# Editing an antibody Fv against a HicA family toxin

The target is a type II toxin-antitoxin system HicA family toxin from Bacillota, possibly one domain of it: MTPKAMVRLLENNGFFIVDQRGSHCKLKNPFTGRQTIVPMQNRDLACGTERVILKQAGIKQVKEKGKTLC

The starting Fv, with its heavy chain (HC) and light chain (LC) each numbered sequentially: VH: QVQLVQSGAEVKKPGSSVKVSCKASGGFSPNSVIGWVRQAPGQGLEWVGSVIPSSGTANYARKFQGRVTITADKSSNIAYMELTSLRFEDTAVYYCARGFVKESPGGGPYEYYVLMVWGQGTTVTVSS VL: QSALTQPPSASGSPGQSVTISCTGTYNDIGKYDSVSWYQQHAGKVPKLMIFEKRYGRSGVPDRFSGSKSGNTASLTVSGLQAEDEADYYCSSYDSSLNALVFGGGTKLTVL

Computed backbone of the complex, before any changes:
Amino acid sequence: MTPKAMVRLLENNGFFIVDQRGSHCKLKNPFTGRQTIVPMQNRDLACGTERVILKQAGIKQVKEKGKTLC
Amino acid sequence: QVQLVQSGAEVKKPGSSVKVSCKASGGFSPNSVIGWVRQAPGQGLEWVGSVIPSSGTANYARKFQGRVTITADKSSNIAYMELTSLRFEDTAVYYCARGFVKESPGGGPYEYYVLMVWGQGTTVTVSS
Amino acid sequence: QSALTQPPSASGSPGQSVTISCTGTYNDIGKYDSVSWYQQHAGKVPKLMIFEKRYGRSGVPDRFSGSKSGNTASLTVSGLQAEDEADYYCSSYDSSLNALVFGGGTKLTVL
């Protein structure tokens, strides 16, 4: 997914932007205390980067019919 | 991606009941709440109640206590609000919204309560 | 029951700043950092603009800011633009009611 889509996903899961410097966007969830960083690049996030961001965010990827993460 | 998709508009007679559904595409978060907020024509937002899908714990506004039941089905990712003994003043748009809560230290009332993602709304019209 | 009090209307000219107040009690705004602000354009669903005073969101301009003093929260819209014309609602948890409460709403008009 794109960096902007990842930020939107995080925001829909209780994360808020707390700092954006250079090519990175830092988000924090005040409800859980978790935080993560999204690289704001002009291309889709690498699969490994998506997994790290979601793991740091504590977001369990929901497997809906026919959908595979990454 | 999280979307909240609600059931369609309903026209009901006074004294009847309505059950509105709210499907959370992408499922329910373990730490989330599903809130229900209504808006009568030309009026403001009014909280009806909420459910925490992980525990099934529901909380209702005092004025709806005894007439409203809010539930969540984790297997289908659908939350429901049922309002009984409908009156003309129950005519409104009913929104579901996905939010988050944080309890105060020591297990007291909530420190945070916010509604992040809103469904499209369901118009309920009570008419004779 | 303890409703949050907002002015029913506010207005400003483009480029000006407008502040919308939201007054509650100790048991809601005064006690907790739980104030949220929602924007609703005519015929649209509400949108979360501000949670607490310092948390940012994508798609919300920096000209929207929140503050709190005692039992009063404020939404400030600086550099007012035509698209800011909407209804604005504050919301807070009320510990005495064990309920989420909303203000009555403020219609913001851009002159």

All structures and binding effects here are computed estimates that only experiments could confirm.

## HC Phe100Ser + LC Arg57Ser

Problem: What happens when serine replaces both an aromatic residue in CDR-H3 and a charged one in CDR-L2?

Solution: The mutant comes out behind its parent, the starting design, in the prediction. Neither has a reliable pose on the target, so contacts cannot explain the difference.

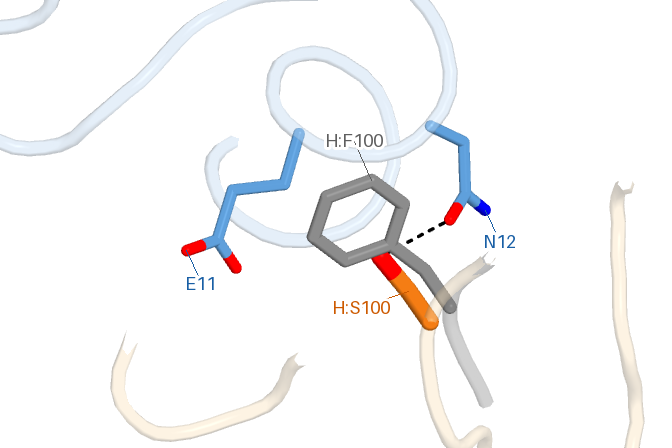
HC Phe100Ser is shown near target Glu11 and Asn12, with the old binder overlaid on the new pose, the old side chain gray, the new one orange and target residues blue. These views use one predicted model apiece and draw its polar contacts as dashes; the description keeps to bonds found in a majority of the models.

## HC Phe100Tyr + HC Val114Leu

Problem: How does CDR-H3 respond to an added hydroxyl and a longer aliphatic side chain?

Solution: Again the prediction puts the mutant behind. Both edits are conservative, but with the pose still uncertain, no structural cause can be assigned. The starting design remains the parent.

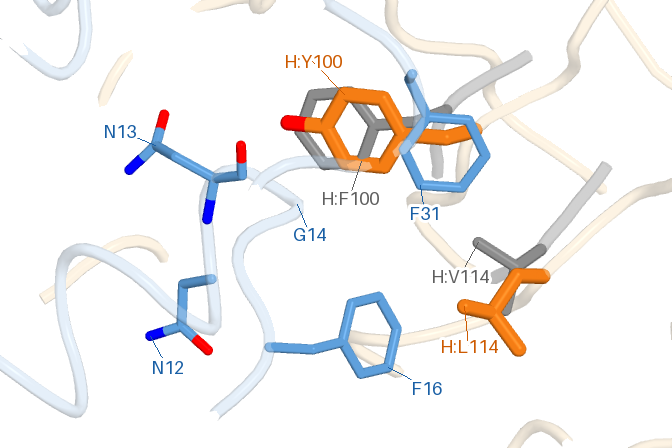
HC Phe100Tyr + HC Val114Leu is shown with target Asn12, Asn13, Gly14, Phe16 and Phe31.

## HC Met116Thr + LC Gly56Phe

Problem: What follows from shortening a CDR-H3 side chain while putting a ring in CDR-L2?

Solution: This mutant comes out ahead in the prediction and becomes the parent. A credible pose now appears. HC Thr116 rests against target Phe16, while LC Phe56 lies against target Ile17 and forms a backbone-to-backbone hydrogen bond with it.

Both target residues belong to a strand. Phenylalanine offers hydrophobic surface that glycine lacks and may steady the backbone pairing, while compact threonine may fit better beside the target's ring. The edits arrive together, so neither earns the credit alone.

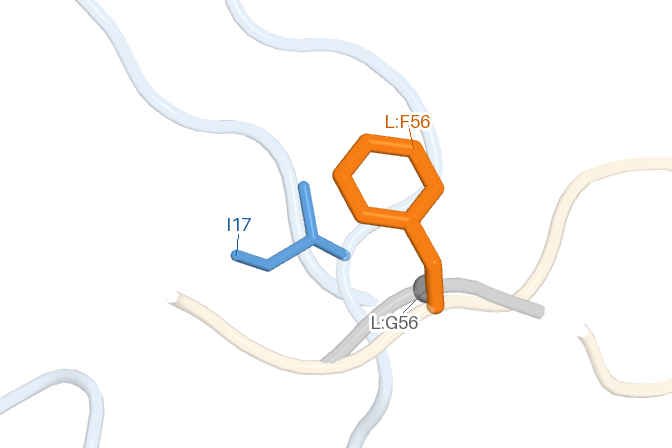
LC Gly56Phe is shown with target Ile17.

## HC Tyr110Trp

Problem: Does a larger aromatic ring at this CDR-H3 position matter?

Solution: The prediction leaves mutant and parent about level, and the parent stays. Neither ring keeps a lasting contact with the target, which probably explains the indifference. Elsewhere, LC Phe51 gains contact with target Phe31, without evident benefit.

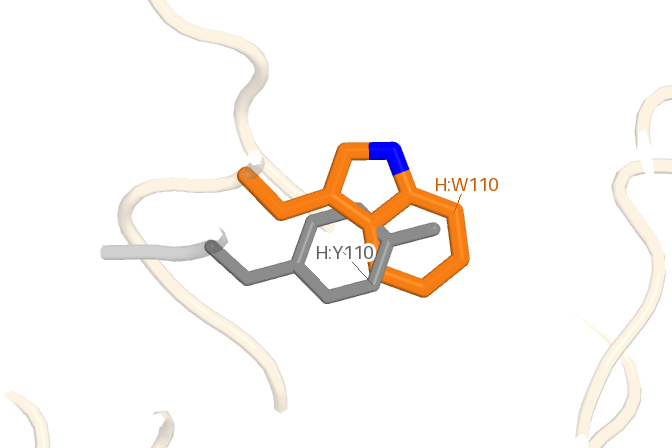
HC Tyr110Trp is shown with no target residue close enough to draw.

## HC Val101Met + HC Thr116Met

Problem: What do two methionines do in CDR-H3, one of them restoring the starting residue?

Solution: The mutant falls behind in the prediction and is set aside. In the parent, HC Val101 only grazes target Phe31 and HC Thr116 sits on target Phe16. With the methionines, the pose becomes uncertain. That fits a preference for a compact residue at HC 116, although the edit at HC 101 could also be responsible.

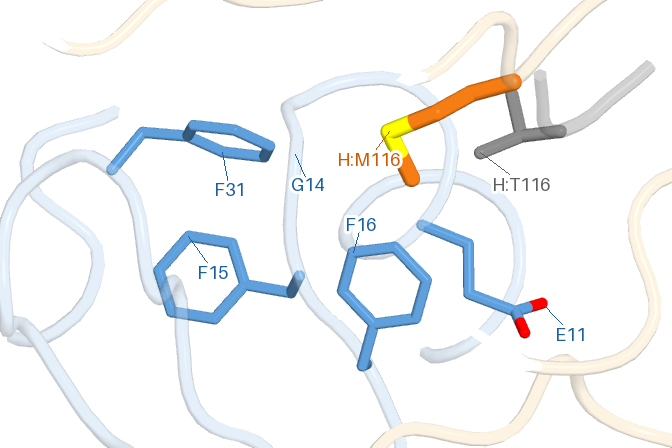
HC Thr116Met is shown with target Glu11, Gly14, Phe15, Phe16 and Phe31.

## HC Lys102Arg

Problem: Does it matter which positive side chain occupies this CDR-H3 position?

Solution: The two come out roughly even in the prediction, so lysine stays. Both residues lie against target Phe31. Each has a long hydrocarbon stem and a positive tip, features that can suit an aromatic ring, so they plausibly do the same job.

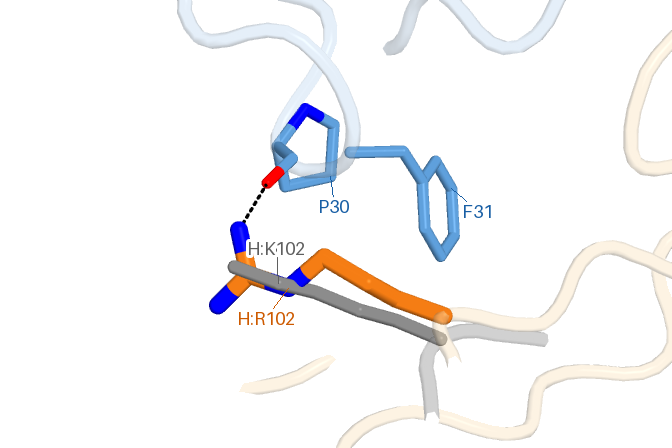
HC Lys102Arg is shown with target Pro30 and Phe31.

## LC Tyr55Val

Problem: Can a small, branched hydrophobic residue stand in for a CDR-L2 tyrosine?

Solution: Valine comes out behind in the prediction, and tyrosine is retained. LC Tyr55 spreads across target Phe16, Val18, Lys28 and Pro30, whereas the mutant has no dependable pose. Valine is probably too short to span this patch, so hydrophobic character alone seems insufficient.

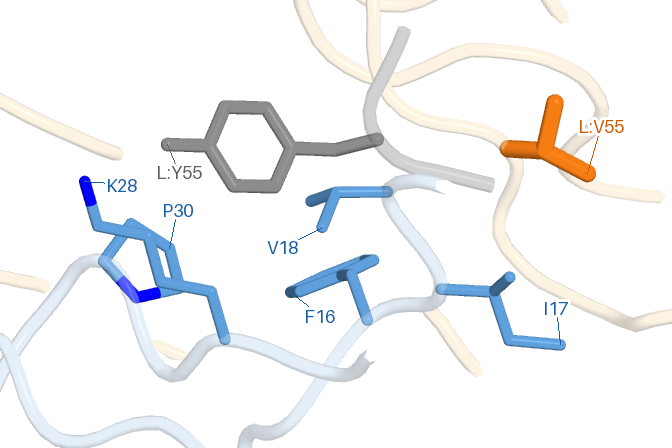
LC Tyr55Val is shown with the mutant overlaid on the parent's pose, near target Phe16, Ile17, Val18, Lys28 and Pro30.

## HC Ser29Arg + LC Arg57Tyr

Problem: What happens when CDR-H1 gains an arginine and CDR-L2 trades one for tyrosine?

Solution: In the prediction, the parent stays ahead. Its HC Ser29 hydrogen-bonds to the backbone of target Asn12, and its LC Arg57 lies along target Glu11, bonding to that residue's backbone. The mutant cannot be placed reliably. Arginine may crowd the serine's site, or tyrosine may poorly replace a flexible, positive donor beside glutamate.

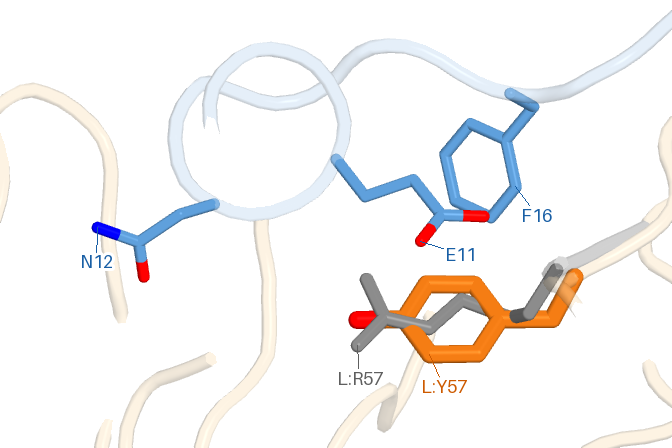
LC Arg57Tyr is shown with target Glu11, Asn12 and Phe16.

## HC Ser29Ile + HC Arg98Lys

Problem: How does the design fare with a hydrophobic residue in CDR-H1 and a different positive one in CDR-H3?

Solution: The mutant comes out neither clearly ahead nor behind in the prediction, and the parent is kept. HC Ile29 exchanges serine's backbone hydrogen bond with target Asn12 for packing against target Asn13. HC Lys98 merely brushes target Asn12, to which arginine hydrogen-bonded. HC Tyr112 also gains contact with target Pro30, so new packing may offset the lost bonds.

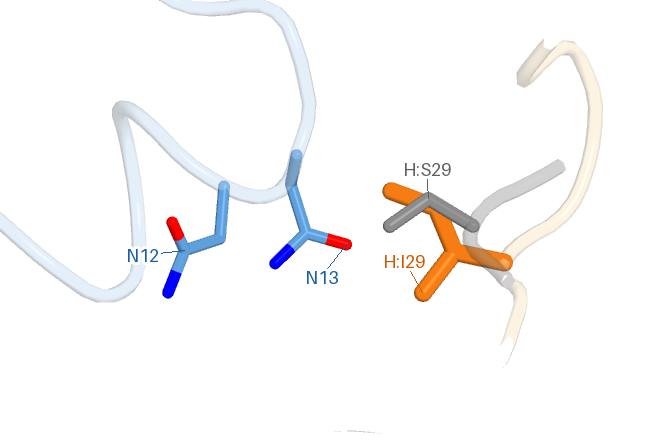
HC Ser29Ile is shown with target Asn12 and Asn13.

## LC Phe51Ala + LC Arg57Leu

Problem: What is the effect of trimming a framework ring and making a CDR-L2 position nonpolar?

Solution: This pair lands behind the parent in the prediction and is dropped. LC Phe51 had covered target Phe16, and LC Arg57 had packed and hydrogen-bonded at target Glu11. No trustworthy pose remains. Alanine offers little surface and leucine's side chain cannot hydrogen-bond, so either edit could account for the loss.

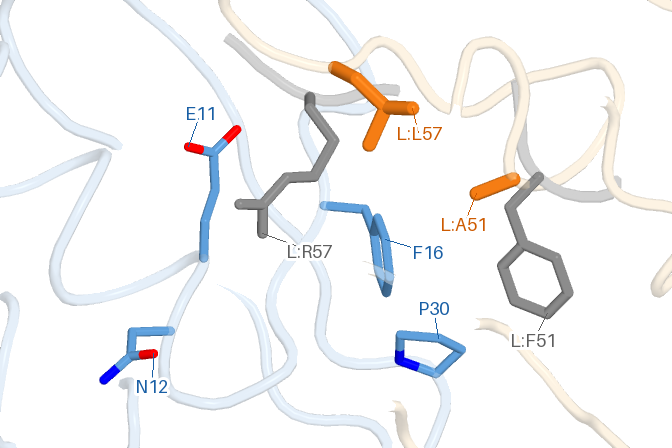
LC Phe51Ala + LC Arg57Leu is shown with target Glu11, Asn12, Phe16 and Pro30.

## HC Tyr112His

Problem: How does a smaller, more polar ring perform at this CDR-H3 position?

Solution: Histidine comes out ahead in the prediction and is carried forward. Like tyrosine, it touches target Phe31, but HC Val114 and LC Phe51 now reach that residue too. The smaller side chain may let its neighbours close around the target's ring.

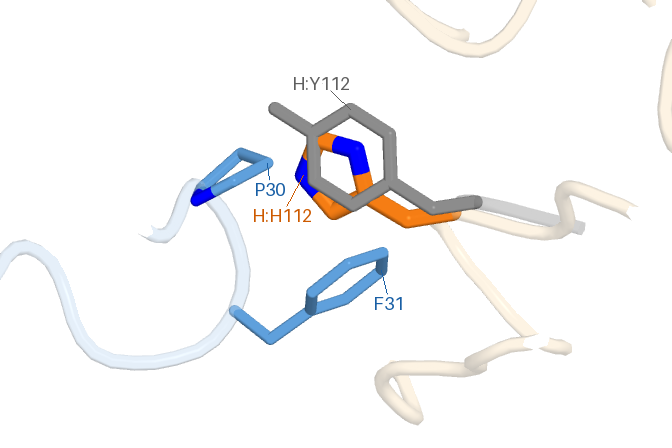
HC Tyr112His is shown with target Pro30 and Phe31.

## HC His112Lys + LC Ala99Ser

Problem: What comes of replacing that ring with lysine while adding a hydroxyl in CDR-L3?

Solution: The prediction puts this mutant far ahead, making it the new parent. HC Lys112 keeps the contact with target Phe31 and extends to target Pro30. Its flexible stem may follow this loop better than a rigid ring does. LC 99 has no persistent target contact as either alanine or serine, so lysine is the likelier contributor, but the pair does not prove it.

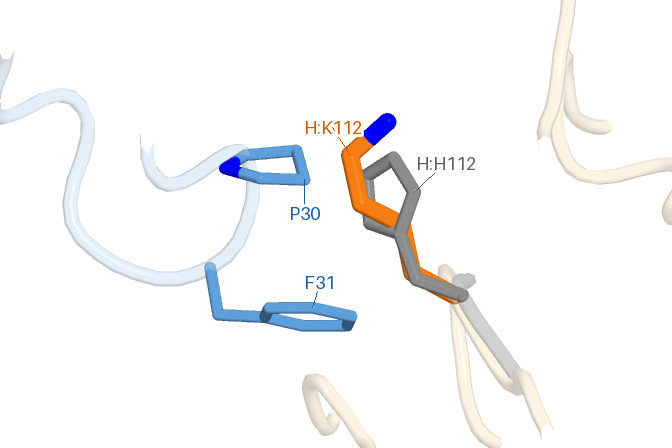
HC His112Lys is shown with target Pro30 and Phe31.

## HC Phe100Tyr + HC Lys112Asp

Problem: How does CDR-H3 take an added hydroxyl together with a charge reversal?

Solution: The mutant comes out far behind in the prediction and is discarded. In the parent, HC Phe100 nestles against target Asn13, Gly14 and Phe31, and HC Lys112 covers target Pro30 and Phe31. The mutant's placement is uncertain. Short, negative aspartate probably suits the nonpolar loop poorly, and tyrosine's hydroxyl may add crowding.

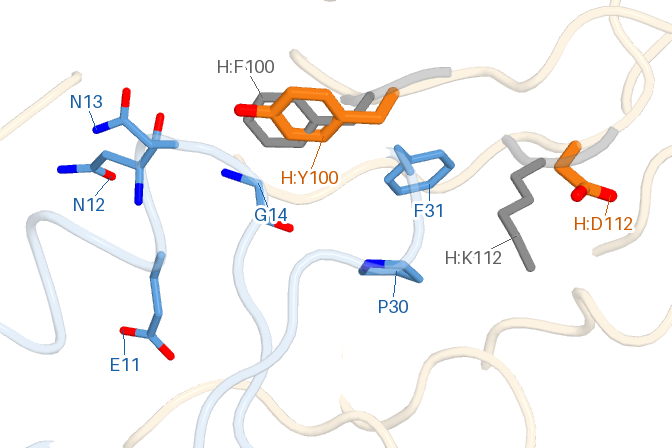
HC Phe100Tyr + HC Lys112Asp is shown with target Asn13, Gly14, Pro30 and Phe31 among the nearby residues.

## HC Phe100Gly

Problem: What happens when this CDR-H3 side chain is removed altogether?

Solution: Glycine ends up behind in the prediction, so phenylalanine stays. The contacts with target Asn13 and Gly14 vanish, and only a faint touch on target Phe31 remains. HC Val114 also loses target Phe16, and LC Phe51 loses target Phe31. The ring therefore appears to support its neighbours' packing as well as its own.

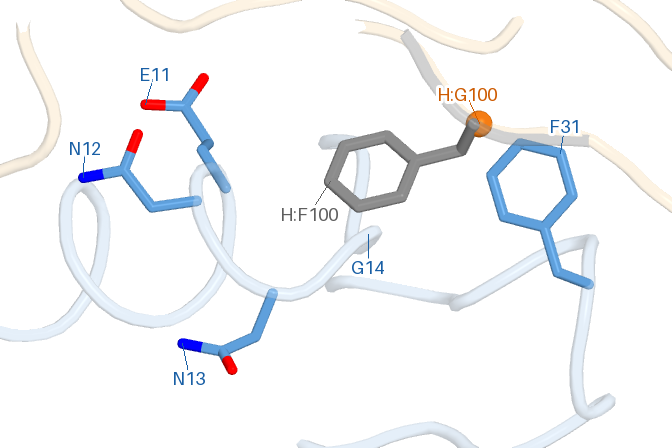
HC Phe100Gly is shown with target Glu11, Asn12, Asn13, Gly14 and Phe31.

## HC Phe100Gly + LC Phe56Glu

Problem: What if that glycine is paired with an acidic residue in CDR-L2?

Solution: This mutant comes out far behind in the prediction, and the parent stands. With no reliable pose, neither the packing of HC Phe100 nor the contacts of LC Phe56 with target Ile17 can be traced. Glycine alone costs less, which suggests that glutamate adds its own penalty, perhaps by placing charge against hydrophobic isoleucine.

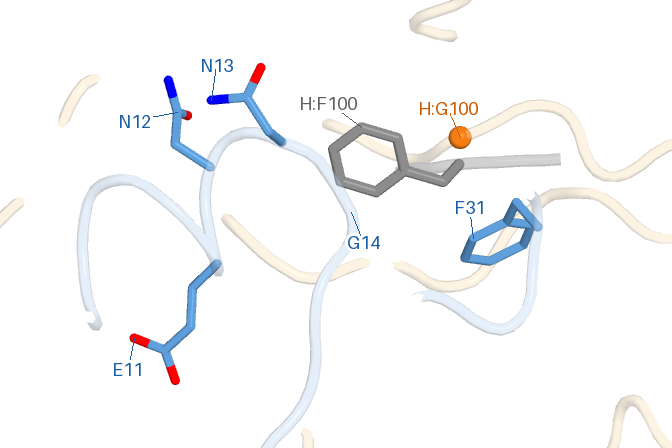
HC Phe100Gly is shown with the mutant overlaid on the parent's pose, near target Glu11, Asn12, Asn13, Gly14 and Phe31.

## What the target wants from a binder

The best design carries HC Tyr112Lys + HC Met116Thr + LC Gly56Phe + LC Ala99Ser. It comes out far ahead of the start in the prediction, with a confidently modelled interface.

Its sequence is: VH: QVQLVQSGAEVKKPGSSVKVSCKASGGFSPNSVIGWVRQAPGQGLEWVGSVIPSSGTANYARKFQGRVTITADKSSNIAYMELTSLRFEDTAVYYCARGFVKESPGGGPYEKYVLTVWGQGTTVTVSS VL: QSALTQPPSASGSPGQSVTISCTGTYNDIGKYDSVSWYQQHAGKVPKLMIFEKRYFRSGVPDRFSGSKSGNTASLTVSGLQAEDEADYYCSSYDSSLNSLVFGGGTKLTVL

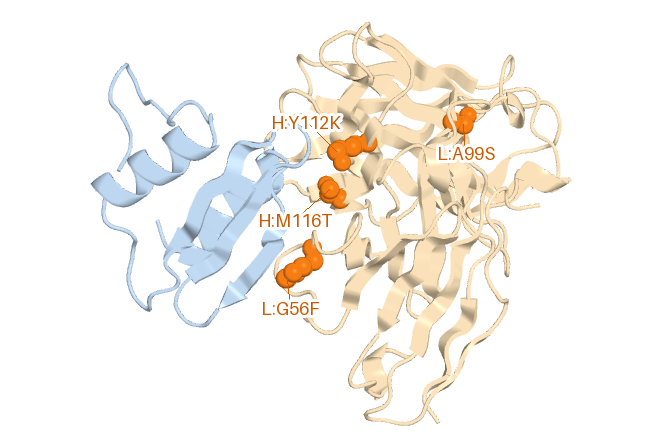
The final complex is shown with the target pale blue, the binder pale orange and side chains that differ from the start as orange spheres.

The predictions favor close packing around target Phe16, Pro30 and Phe31. Aromatic rings at HC 100, LC 51 and LC 55 supply much of it, alongside HC Val114, LC Leu48 and compact HC Thr116. Long, positive side chains suit the target's Pro30–Phe31 loop, with lysine at HC 112 and either lysine or arginine at HC 102. At target Ile17, the favored partner is LC Phe56, which combines hydrophobic contact with backbone pairing.

Polar residues line the target's helix. HC Ser29 and HC Arg98 hydrogen-bond to target Asn12, though those bonds appear exchangeable for packing. LC Arg57 lies against target Glu11 and Phe16, and LC Ser58 hydrogen-bonds to target Glu11.

The predictions most directly discourage shrinking HC Phe100 or LC Tyr55. Paired edits also caution against acidic residues at HC 112 or LC 56, methionine at HC 116, and replacing LC Phe51 or LC Arg57.